Side-chain requirements of a nanobody designed against an antibiotic biosynthesis monooxygenase

A lone arginine stands among the phenylalanines of a largely hydrophobic site on the antibiotic biosynthesis monooxygenase from Pseudomonadota, where helices meet a short loop and a strand. This site was the target of a 126-residue nanobody. All structures and outcomes described here were computed, and none was measured experimentally.

Target sequence: MALHVIASLYLKPEHAEAAEAELRSMVAKTRTEPGNRRYDLFREQDGSPNLHLYEIYDDQAAFDAHLASPYFGEFRVKSADWFAAPPVIKVLSGIDVAE

Starting nanobody: QVQLVESGGGLVQAGGSLRLSCAASGLDFSLYIMAWFRRAPGKEREFVAAINPYDGSTYYADSVKGRFTISRDHAKNTVSLQMNSLRPEDTAVYYCAAIQWYVESLLGRSDFYDYWGQGTRVTVSA

Backbone model:
């Protein structure tokens, strides 16, 4: 059963460029995970420094492997002072999802 | 540097109450999920309660629901755990923990939290 994930990162403006650079690196690495089906990075259209991800994993174990990855751990440490509000990850069950 | 310091542990009789406190320094209280975990002798560390920094929403393990209350005092940068109707099985070392990332399904996982206090011992006698 696929897991769908939406992550929202509320960045301080002075850290948004660095956060985007780190997340582009994480996108590349995450897409090589055997259990990752999708990892898309988004910017808000209104000039806000906020970034969002839409992610799909094969199952809970695949998502757990992503969370345990050294590069996600490194990102959490590096980005600790970059947020204006707590980053939010929502793990979702599909109701009506296109294939 | 983030520091979490627990206090308020001690010996109490079954049916009694205790209030634990966790003083946090080196972090912005409004940006962190604060949680309590406990570890009983011979057992694994288990989730007790957490509080969301955004809206103050609270989360509890089933074993403590209705008896324990987590709360925060933003002005003092502290989080508290009021423990009522204590039972011998509540005997444990209680730990304060913090993480910046909010993932509701992971609030109960000790390996997800980045910062930990040293713990305060609670003993509930029969």
């Amino acid at each position: 059963m696929a897991l769908h994930v939406i992550a929202s990162l509320y960045l301080k403006p002075e850290h948004a460029e660095a956060a985007e650079a780190e997340l582009r690196s994480m996108v590349a690495k995450t897409r090589t995970e055997p259990g990752n089906r999708r990892y898309d990075l988004f910017r808000e259209q209104d000039g806000s420094p906020n970034l969002h991800l839409y992610e799909i994993y094969d199952d809970q174990a695949a998502f757990d492997a992503h969370l345990a990855s050294p590069y996600f751990g490194e990102f959490r440490v590096k980005s600790a002072d970059w947020f204006a509000a707590p980053p939010v990850i929502k793990v979702l069950s599909g109701i009506d999802v296109a294939e | 540097q983030v520091q979490l310091v627990e206090s308020g542990g001690g010996l109490v009789q079954a049916g009694g109450s205790l209030r634990l406190s966790c003083a946090a320094s080196g972090l912005d209280f409004s940006l962190y999920i604060m949680a309590w975990f406990r570890r009983a002798p011979g057992k694994e560390r288990e989730f007790v309660a957490a509080i969301n920094p955004y809206d103050g929403s609270t989360y509890y393990a089933d074993s403590v629901k209705g008896r324990f209350t987590i709360s925060r005092d933003h002005a003092k940068n502290t989080v508290s755990l009021q423990m009522n109707s204590l039972r011998p099985e509540d005997t444990a070392v209680y730990y304060c923990a913090a993480i910046q990332w909010y993932v509701e399904s992971l609030l109960g996982r000790s390996d997800f939290y980045d910062y930990w206090g040293q713990g305060t011992r609670v003993t509930v006698s029969a």

Residues are numbered sequentially along each chain, without an antibody numbering scheme. In the starting model, W101 of the binder's CDR3 lay against that arginine, R76, in a pocket also formed by target L9, F72, F75, F83, P87 and I89. Binder Q100, Y102 and V103 followed the target from A80 to I89, while binder R109 and D114 formed salt bridges with target D64 and R76, respectively. L31 of CDR1 and Y54 of CDR2 rested on target A85 and P86. Each mutant was compared with its parent, the best design at that point.

1. The I33A mutant's predicted affinity for the target was roughly maintained. Neither side chain at this CDR1 position made a lasting target contact. Elsewhere, binder Y102 lost its backbone hydrogen bonds to target P87 and I89, while binder P53, Y54 and F112 gained contact with target P86, V88 and L67, respectively. These shifts may have offset one another, and the mutation was not retained.

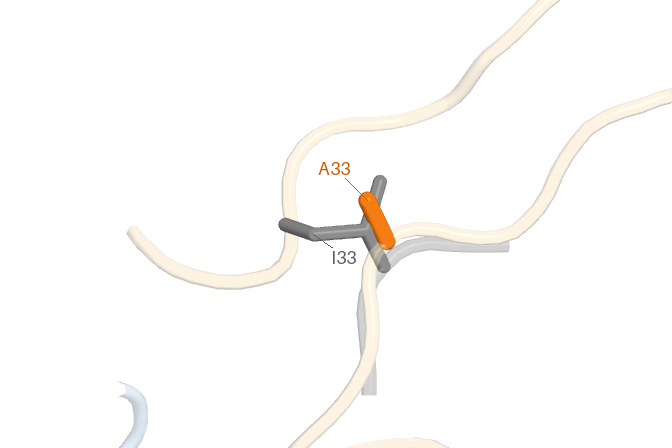
Binder I33A, with the old side chain gray and the new one orange; target residues, blue in close-ups, are too distant to appear here. Only one of the repeated predictions is pictured each time, with dashes for its possible hydrogen bonds; a bond that most other predictions lack is treated as absent in the text.

2. The computed verdict on S30N+V103L was greatly reduced binding. In the parent, S30 of CDR1 grazed target P86, and V103 of CDR3 rested against target I89. The mutant could not be placed reliably on the target, and this pair alone did not show which mutation was responsible. Both were discarded.

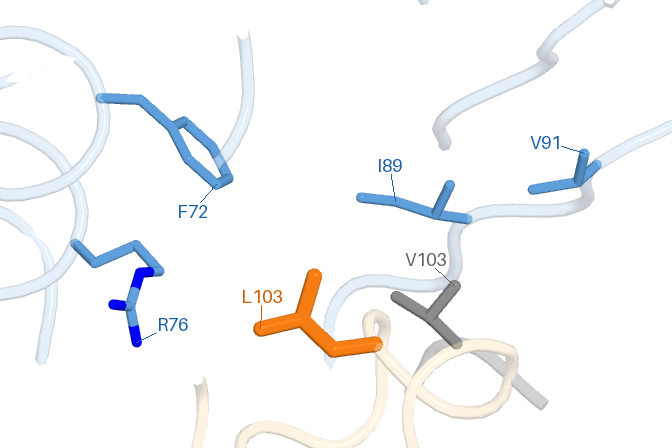
Binder V103L, superimposed on the parent's pose, with target F72, R76, I89 and V91.

3. For the Q100R mutant, the interface was predicted to bind far worse. Binder Q100 had hydrogen-bonded to the backbone of target A80 and fitted against A80, F83 and P87. Arginine gave no dependable pose, perhaps because its longer, charged side chain could not reproduce that close polar fit. Glutamine was kept.

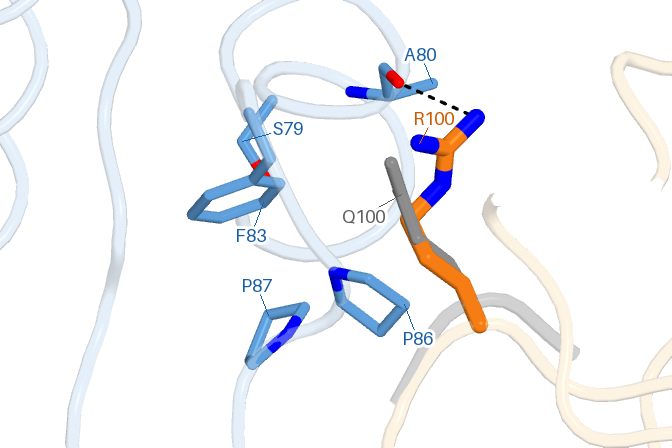
Binder Q100R near target S79, A80, F83, P86 and P87.

4. With Q100F, the binder's engagement with the target was expected to be severely impaired. No convincing complex emerged, and the parent stood. Phenylalanine might seem suited to target F83 and P87, but its side chain cannot replace glutamine's hydrogen bond to the A80 backbone, which was a plausible cause of the loss.

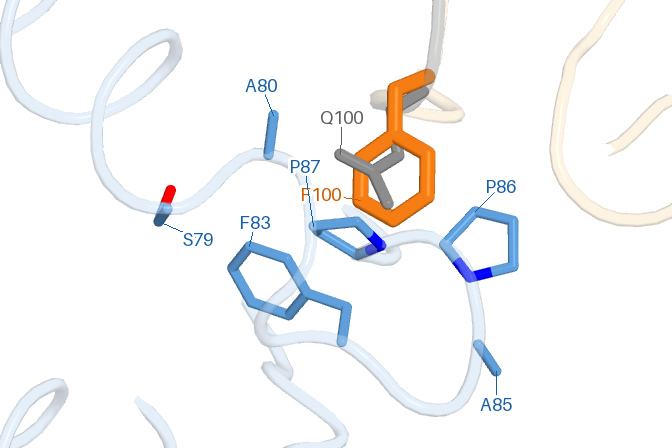
Binder Q100F beside target A80, F83, A85, P86 and P87.

5. The Q100W mutant's predicted affinity decreased sharply. Its position on the target was uncertain, and it was set aside. Arginine and tryptophan can both donate hydrogen bonds, so the results at binder position 100 suggested that glutamine's size and geometry mattered near target A80, beyond simply supplying a donor.

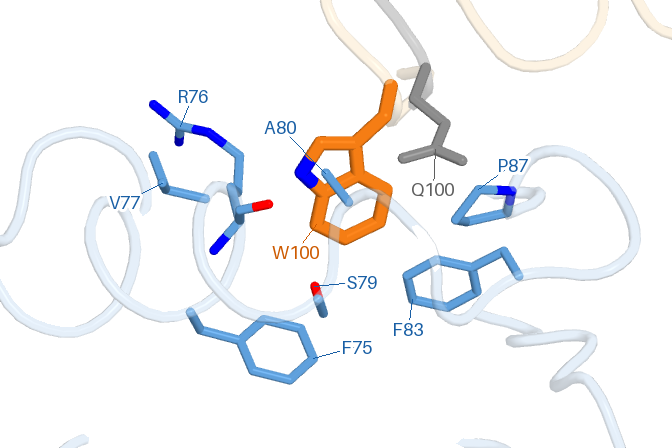
Binder Q100W with target F75, R76, A80, F83 and P87.

6. The modelled verdict on Y54F+W101D was much weaker binding. The mutations removed the hydroxyl of binder Y54, beside target A85 and P86, and replaced the pocket-filling W101 with a short carboxylate. No reliable pose remained, and neither was adopted. Placing a charge among target L9, F72, F75 and F83 seemed the likelier cause, although the effects were not separated.

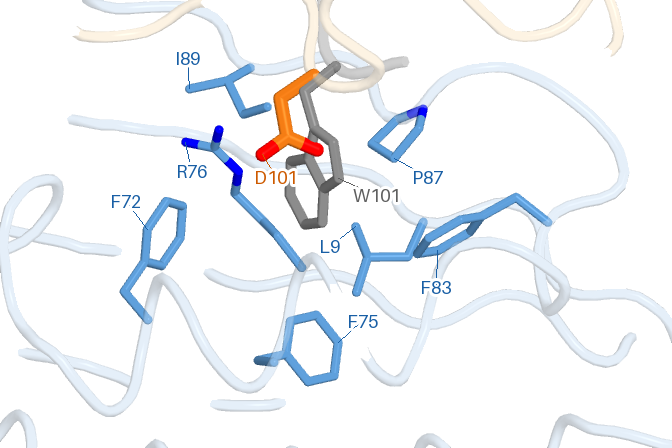
Binder W101D among target L9, F72, F75, R76, F83, P87 and I89.

7. For V103L alone, the interface was predicted to bind far worse. Binder V103 had sat against target I89, whereas leucine yielded no trustworthy arrangement and was rejected. This mutation was therefore sufficient to explain the result of mutant 2. Valine branches at its beta carbon and favors an extended backbone, which may have suited the neighboring target strand.

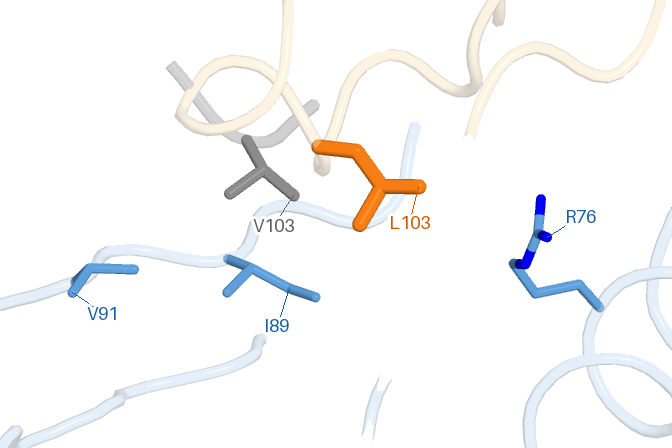
Binder V103L, overlaid on the parent's pose, with target R76, I89 and V91.

8. When the binder took on L31M, its predicted engagement was enhanced. Leucine at this CDR1 position had reached target A85 and P86, and methionine extended the contact to F83 and A84. Its flexible, unbranched side chain probably followed this nonpolar loop more closely. The mutant became the parent.

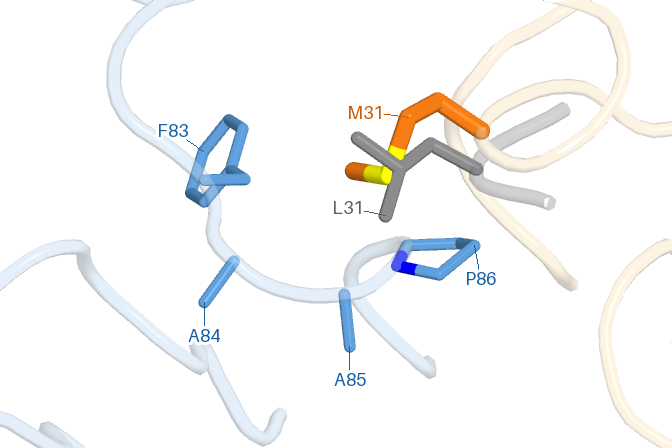
Binder L31M alongside target F83, A84, A85 and P86.

9. The F112W mutant's computed affinity increased. F112 in CDR3 had only brushed target L67, but tryptophan lay against L67, F72 and R76. The larger indole apparently spanned a gap to the helical side of the site, next to the pocket occupied by binder W101. F112W was carried forward with L31M.

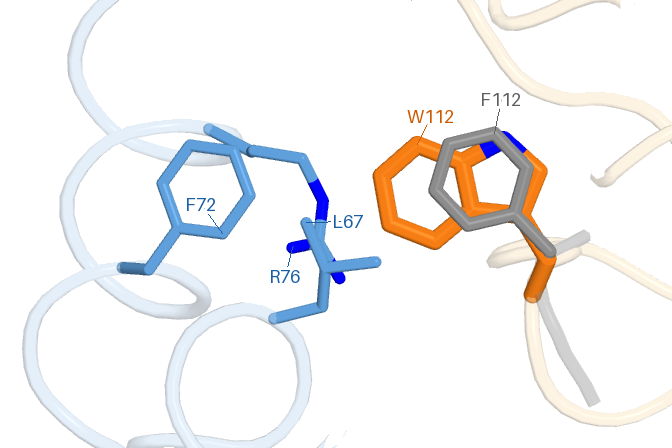
Binder F112W facing target L67, F72 and R76.

10. The predicted verdict on V103F was reduced binding. Phenylalanine kept valine's contact with target I89 and added F63 and V91, while binder W112 also reached target I89. These added contacts did not explain the decline, though a bulky ring may have been awkward to accommodate beside the strand. The parent was unchanged.

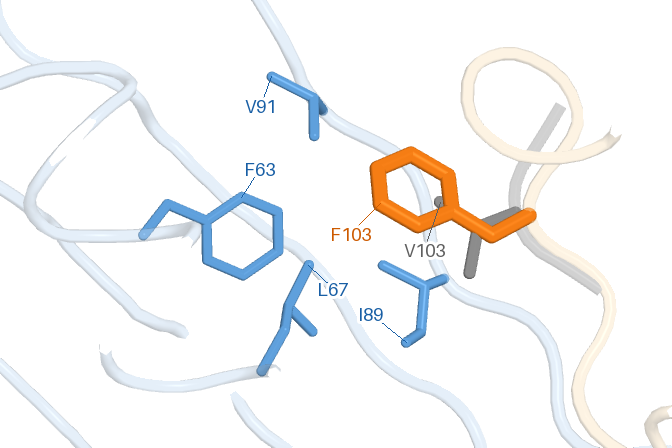
Binder V103F with target F63, L67, I89 and V91.

11. For P53L+V103T, the modelled interface bound better. P53 in CDR2 had skimmed target P86, whereas leucine made no persistent contact. Binder T103 preserved valine's contact with target I89, which binder W112 now also met. Threonine retains valine's compact branched shape, and replacing proline may have relaxed CDR2, but neither mutation could be credited individually. Both entered the parent.

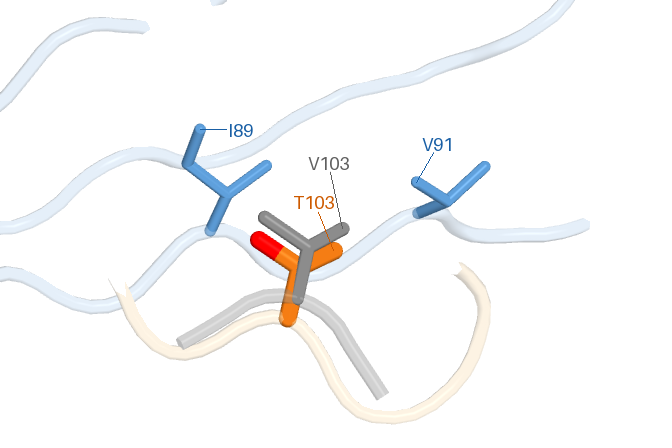
Binder V103T next to target I89 and V91.

12. With M31L+L53P, engagement was expected to be impaired. These reversions shrank the reach of binder residue 31 from target F83, A84, A85 and P86 to A85 alone, while binder residue 53 lacked stable contact in either form. The result agreed with the benefit of methionine in mutant 8, without excluding an effect of proline. The parent kept M31 and L53.

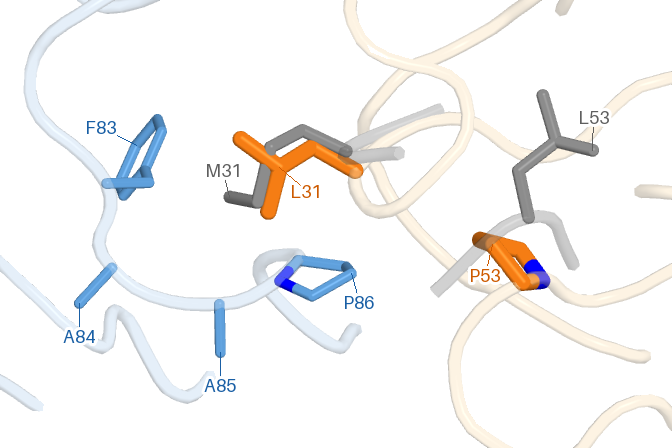
Binder M31L+L53P with target F83, A84, A85 and P86.

13. The I99M+L106F mutant's predicted affinity fell steeply. Within CDR3, residue 99 lost its marginal contact with target R76, while residue 106 went from grazing target L67 to lying against F63, L67 and V91. The contacts offered no clear reason for so large a loss, although either mutation might have disturbed the conformation of CDR3. Neither was retained.

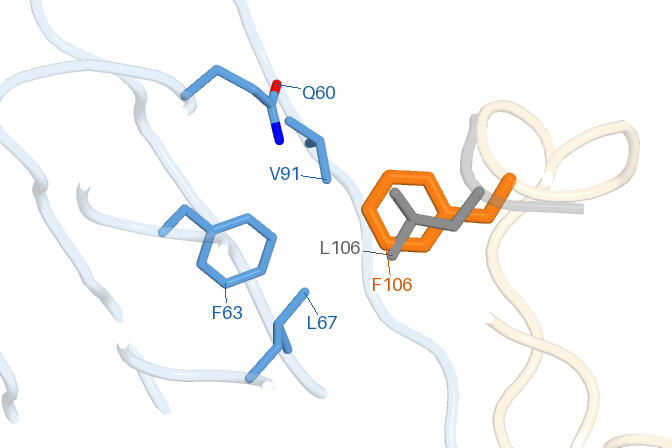
Binder L106F near target Q60, F63, L67 and V91.

14. The computed verdict on T103W+W112L was weaker binding. Binder W103 reached beyond target I89 to L67 and F72, the surface previously covered by binder W112, while L112 only brushed target L67 and R76. Binder E104 gained a backbone hydrogen bond with target I89 and a salt bridge with K90, but binder Q100 lost contact with target P87. A tryptophan supplied from another position was apparently not equivalent, and the pair was dropped.

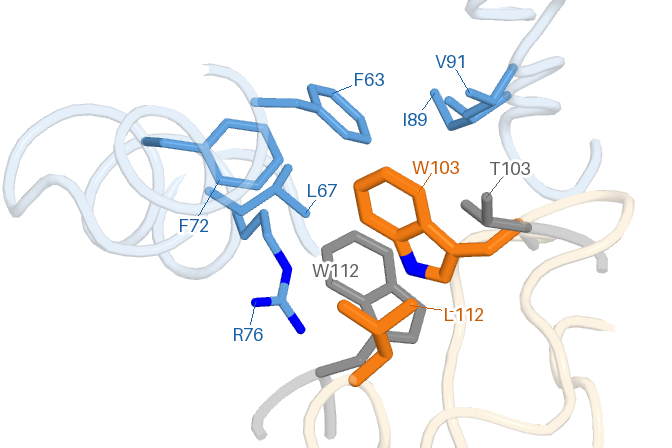
Binder T103W+W112L with target F63, L67, F72, R76, I89 and V91.

15. For Q100W, now made in the current parent, the interface was predicted to bind far worse. Tryptophan retained glutamine's contacts with target A80, F83 and P87 and added R76, but lost the hydrogen bond to A80. Binder W101 separated from target F83, and binder W112 from target F72, although binder T103 gained a hydrogen bond to the target I89 backbone. The extra bulk seemed to unsettle neighboring side chains, and Q100 stayed.

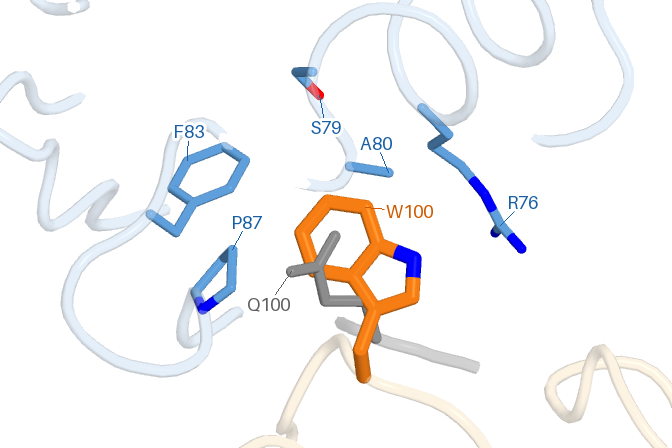
Binder Q100W amid target R76, S79, A80, F83 and P87.

16. When the binder took on W101Q, its modelled engagement was severely impaired. Of the whole target pocket, glutamine touched only P87. Binder Q100 also withdrew from target F83 and P87, and binder W112 from target F72, while a new hydrogen bond from binder T103 to the target I89 backbone failed to compensate. W101 was kept, and appeared both to fill the pocket and to support its neighbors.

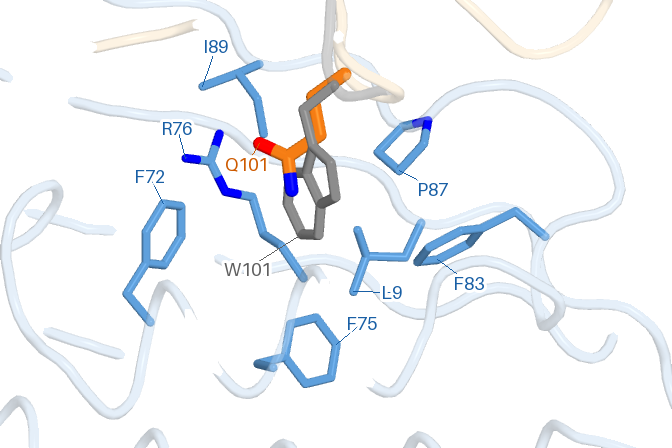
Binder W101Q with target L9, F72, F75, R76, F83, P87 and I89.

17. The W101F+Y102L mutant's predicted affinity decreased. Binder F101 held much of the pocket but no longer reached target L9 or F72. Binder L102 preserved tyrosine's backbone hydrogen bonds to target P87 and I89 and its contact with V88. Incomplete filling of the pocket was thus the more evident explanation, though a cost from Y102L remained possible. Neither was carried forward.

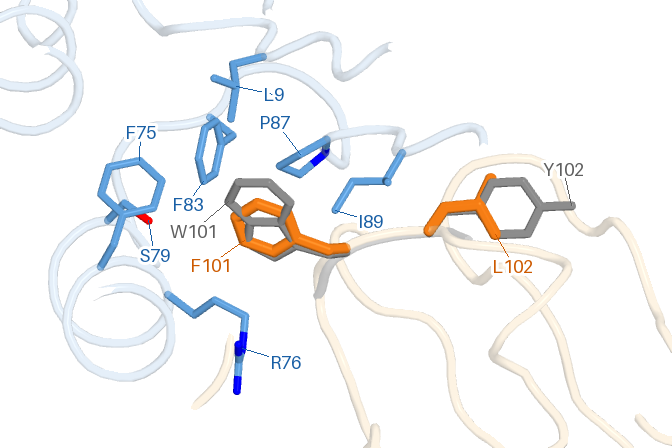
Binder W101F+Y102L beside target L9, F75, R76, F83, P87 and I89.

18. The predicted verdict on L106T was greatly reduced binding. Binder L106 had made only glancing contact with target L67, and threonine made none consistently. Binder W112 also lost target F72, while binder T103 gained a hydrogen bond to the target I89 backbone. Leucine, which was retained, may have helped to shape CDR3, a role also consistent with mutant 13.

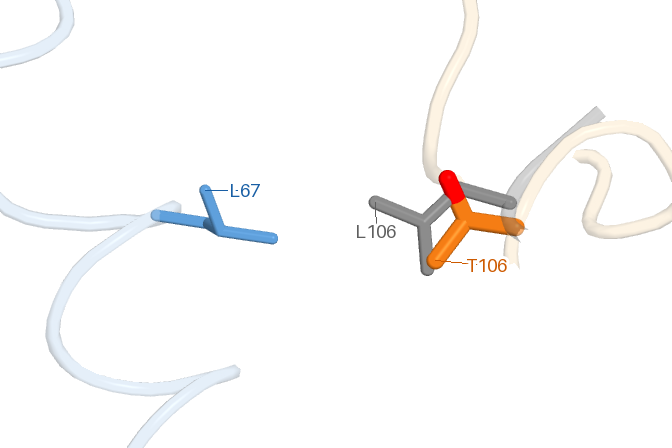
Binder L106T and target L67.

19. For W112P, the computed interface bound far worse. Tryptophan's contacts with target L67, F72 and I89 disappeared, and the hydrogen bond from binder T103 to the target I89 backbone again appeared without rescuing the design. Proline removed the broad aromatic surface and may also have distorted the CDR3 backbone. The parent was kept.

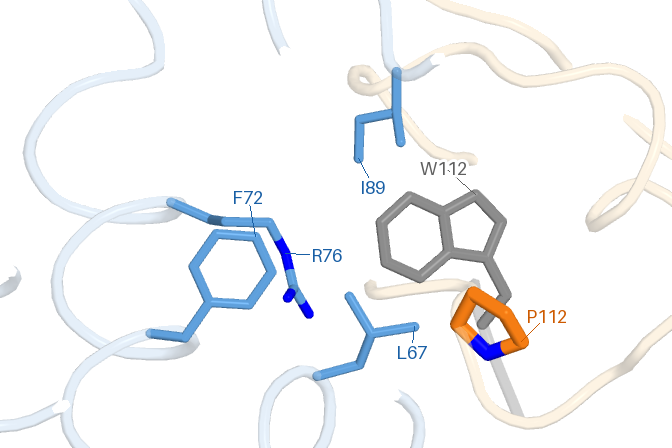
Binder W112P with target L67, F72, R76 and I89.

The best design overall was mutant 11, which carried L31M+P53L+V103T+F112W. It was predicted to bind far better than the starting nanobody, and its interface was modelled with confidence.

Final nanobody: QVQLVESGGGLVQAGGSLRLSCAASGLDFSMYIMAWFRRAPGKEREFVAAINLYDGSTYYADSVKGRFTISRDHAKNTVSLQMNSLRPEDTAVYYCAAIQWYTESLLGRSDWYDYWGQGTRVTVSA

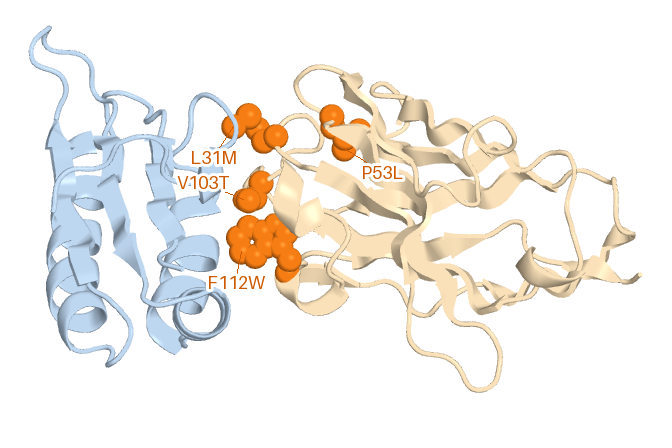
The final complex, with the target pale blue, the binder pale orange and side chains that differ from the start shown as orange spheres.

Taken together, the predictions favored a binder built around two CDR3 tryptophans: W101 in the hydrophobic pocket beside target R76, and W112 across target L67, F72 and I89. They favored glutamine at binder position 100, hydrogen-bonded to the target A80 backbone, and a small beta-branched residue, threonine or valine, at 103. Methionine was preferred at binder position 31, along the target loop from F83 to P86, as was leucine at 106 despite its slight contact. Binder L53 was favored only in combination with T103. The best design also retained the backbone pairing of Y102 with the target strand, the loop contact of Y54 and the salt bridges of R109 and D114, although their separate contributions were not tested.

The predictions argued against bulkier residues at binder positions 100 and 103, smaller or more polar replacements for either tryptophan, and replacement of L106. Additional contacts were an unreliable guide, since several mutants gained packing or hydrogen bonds and were nevertheless predicted to bind more weakly.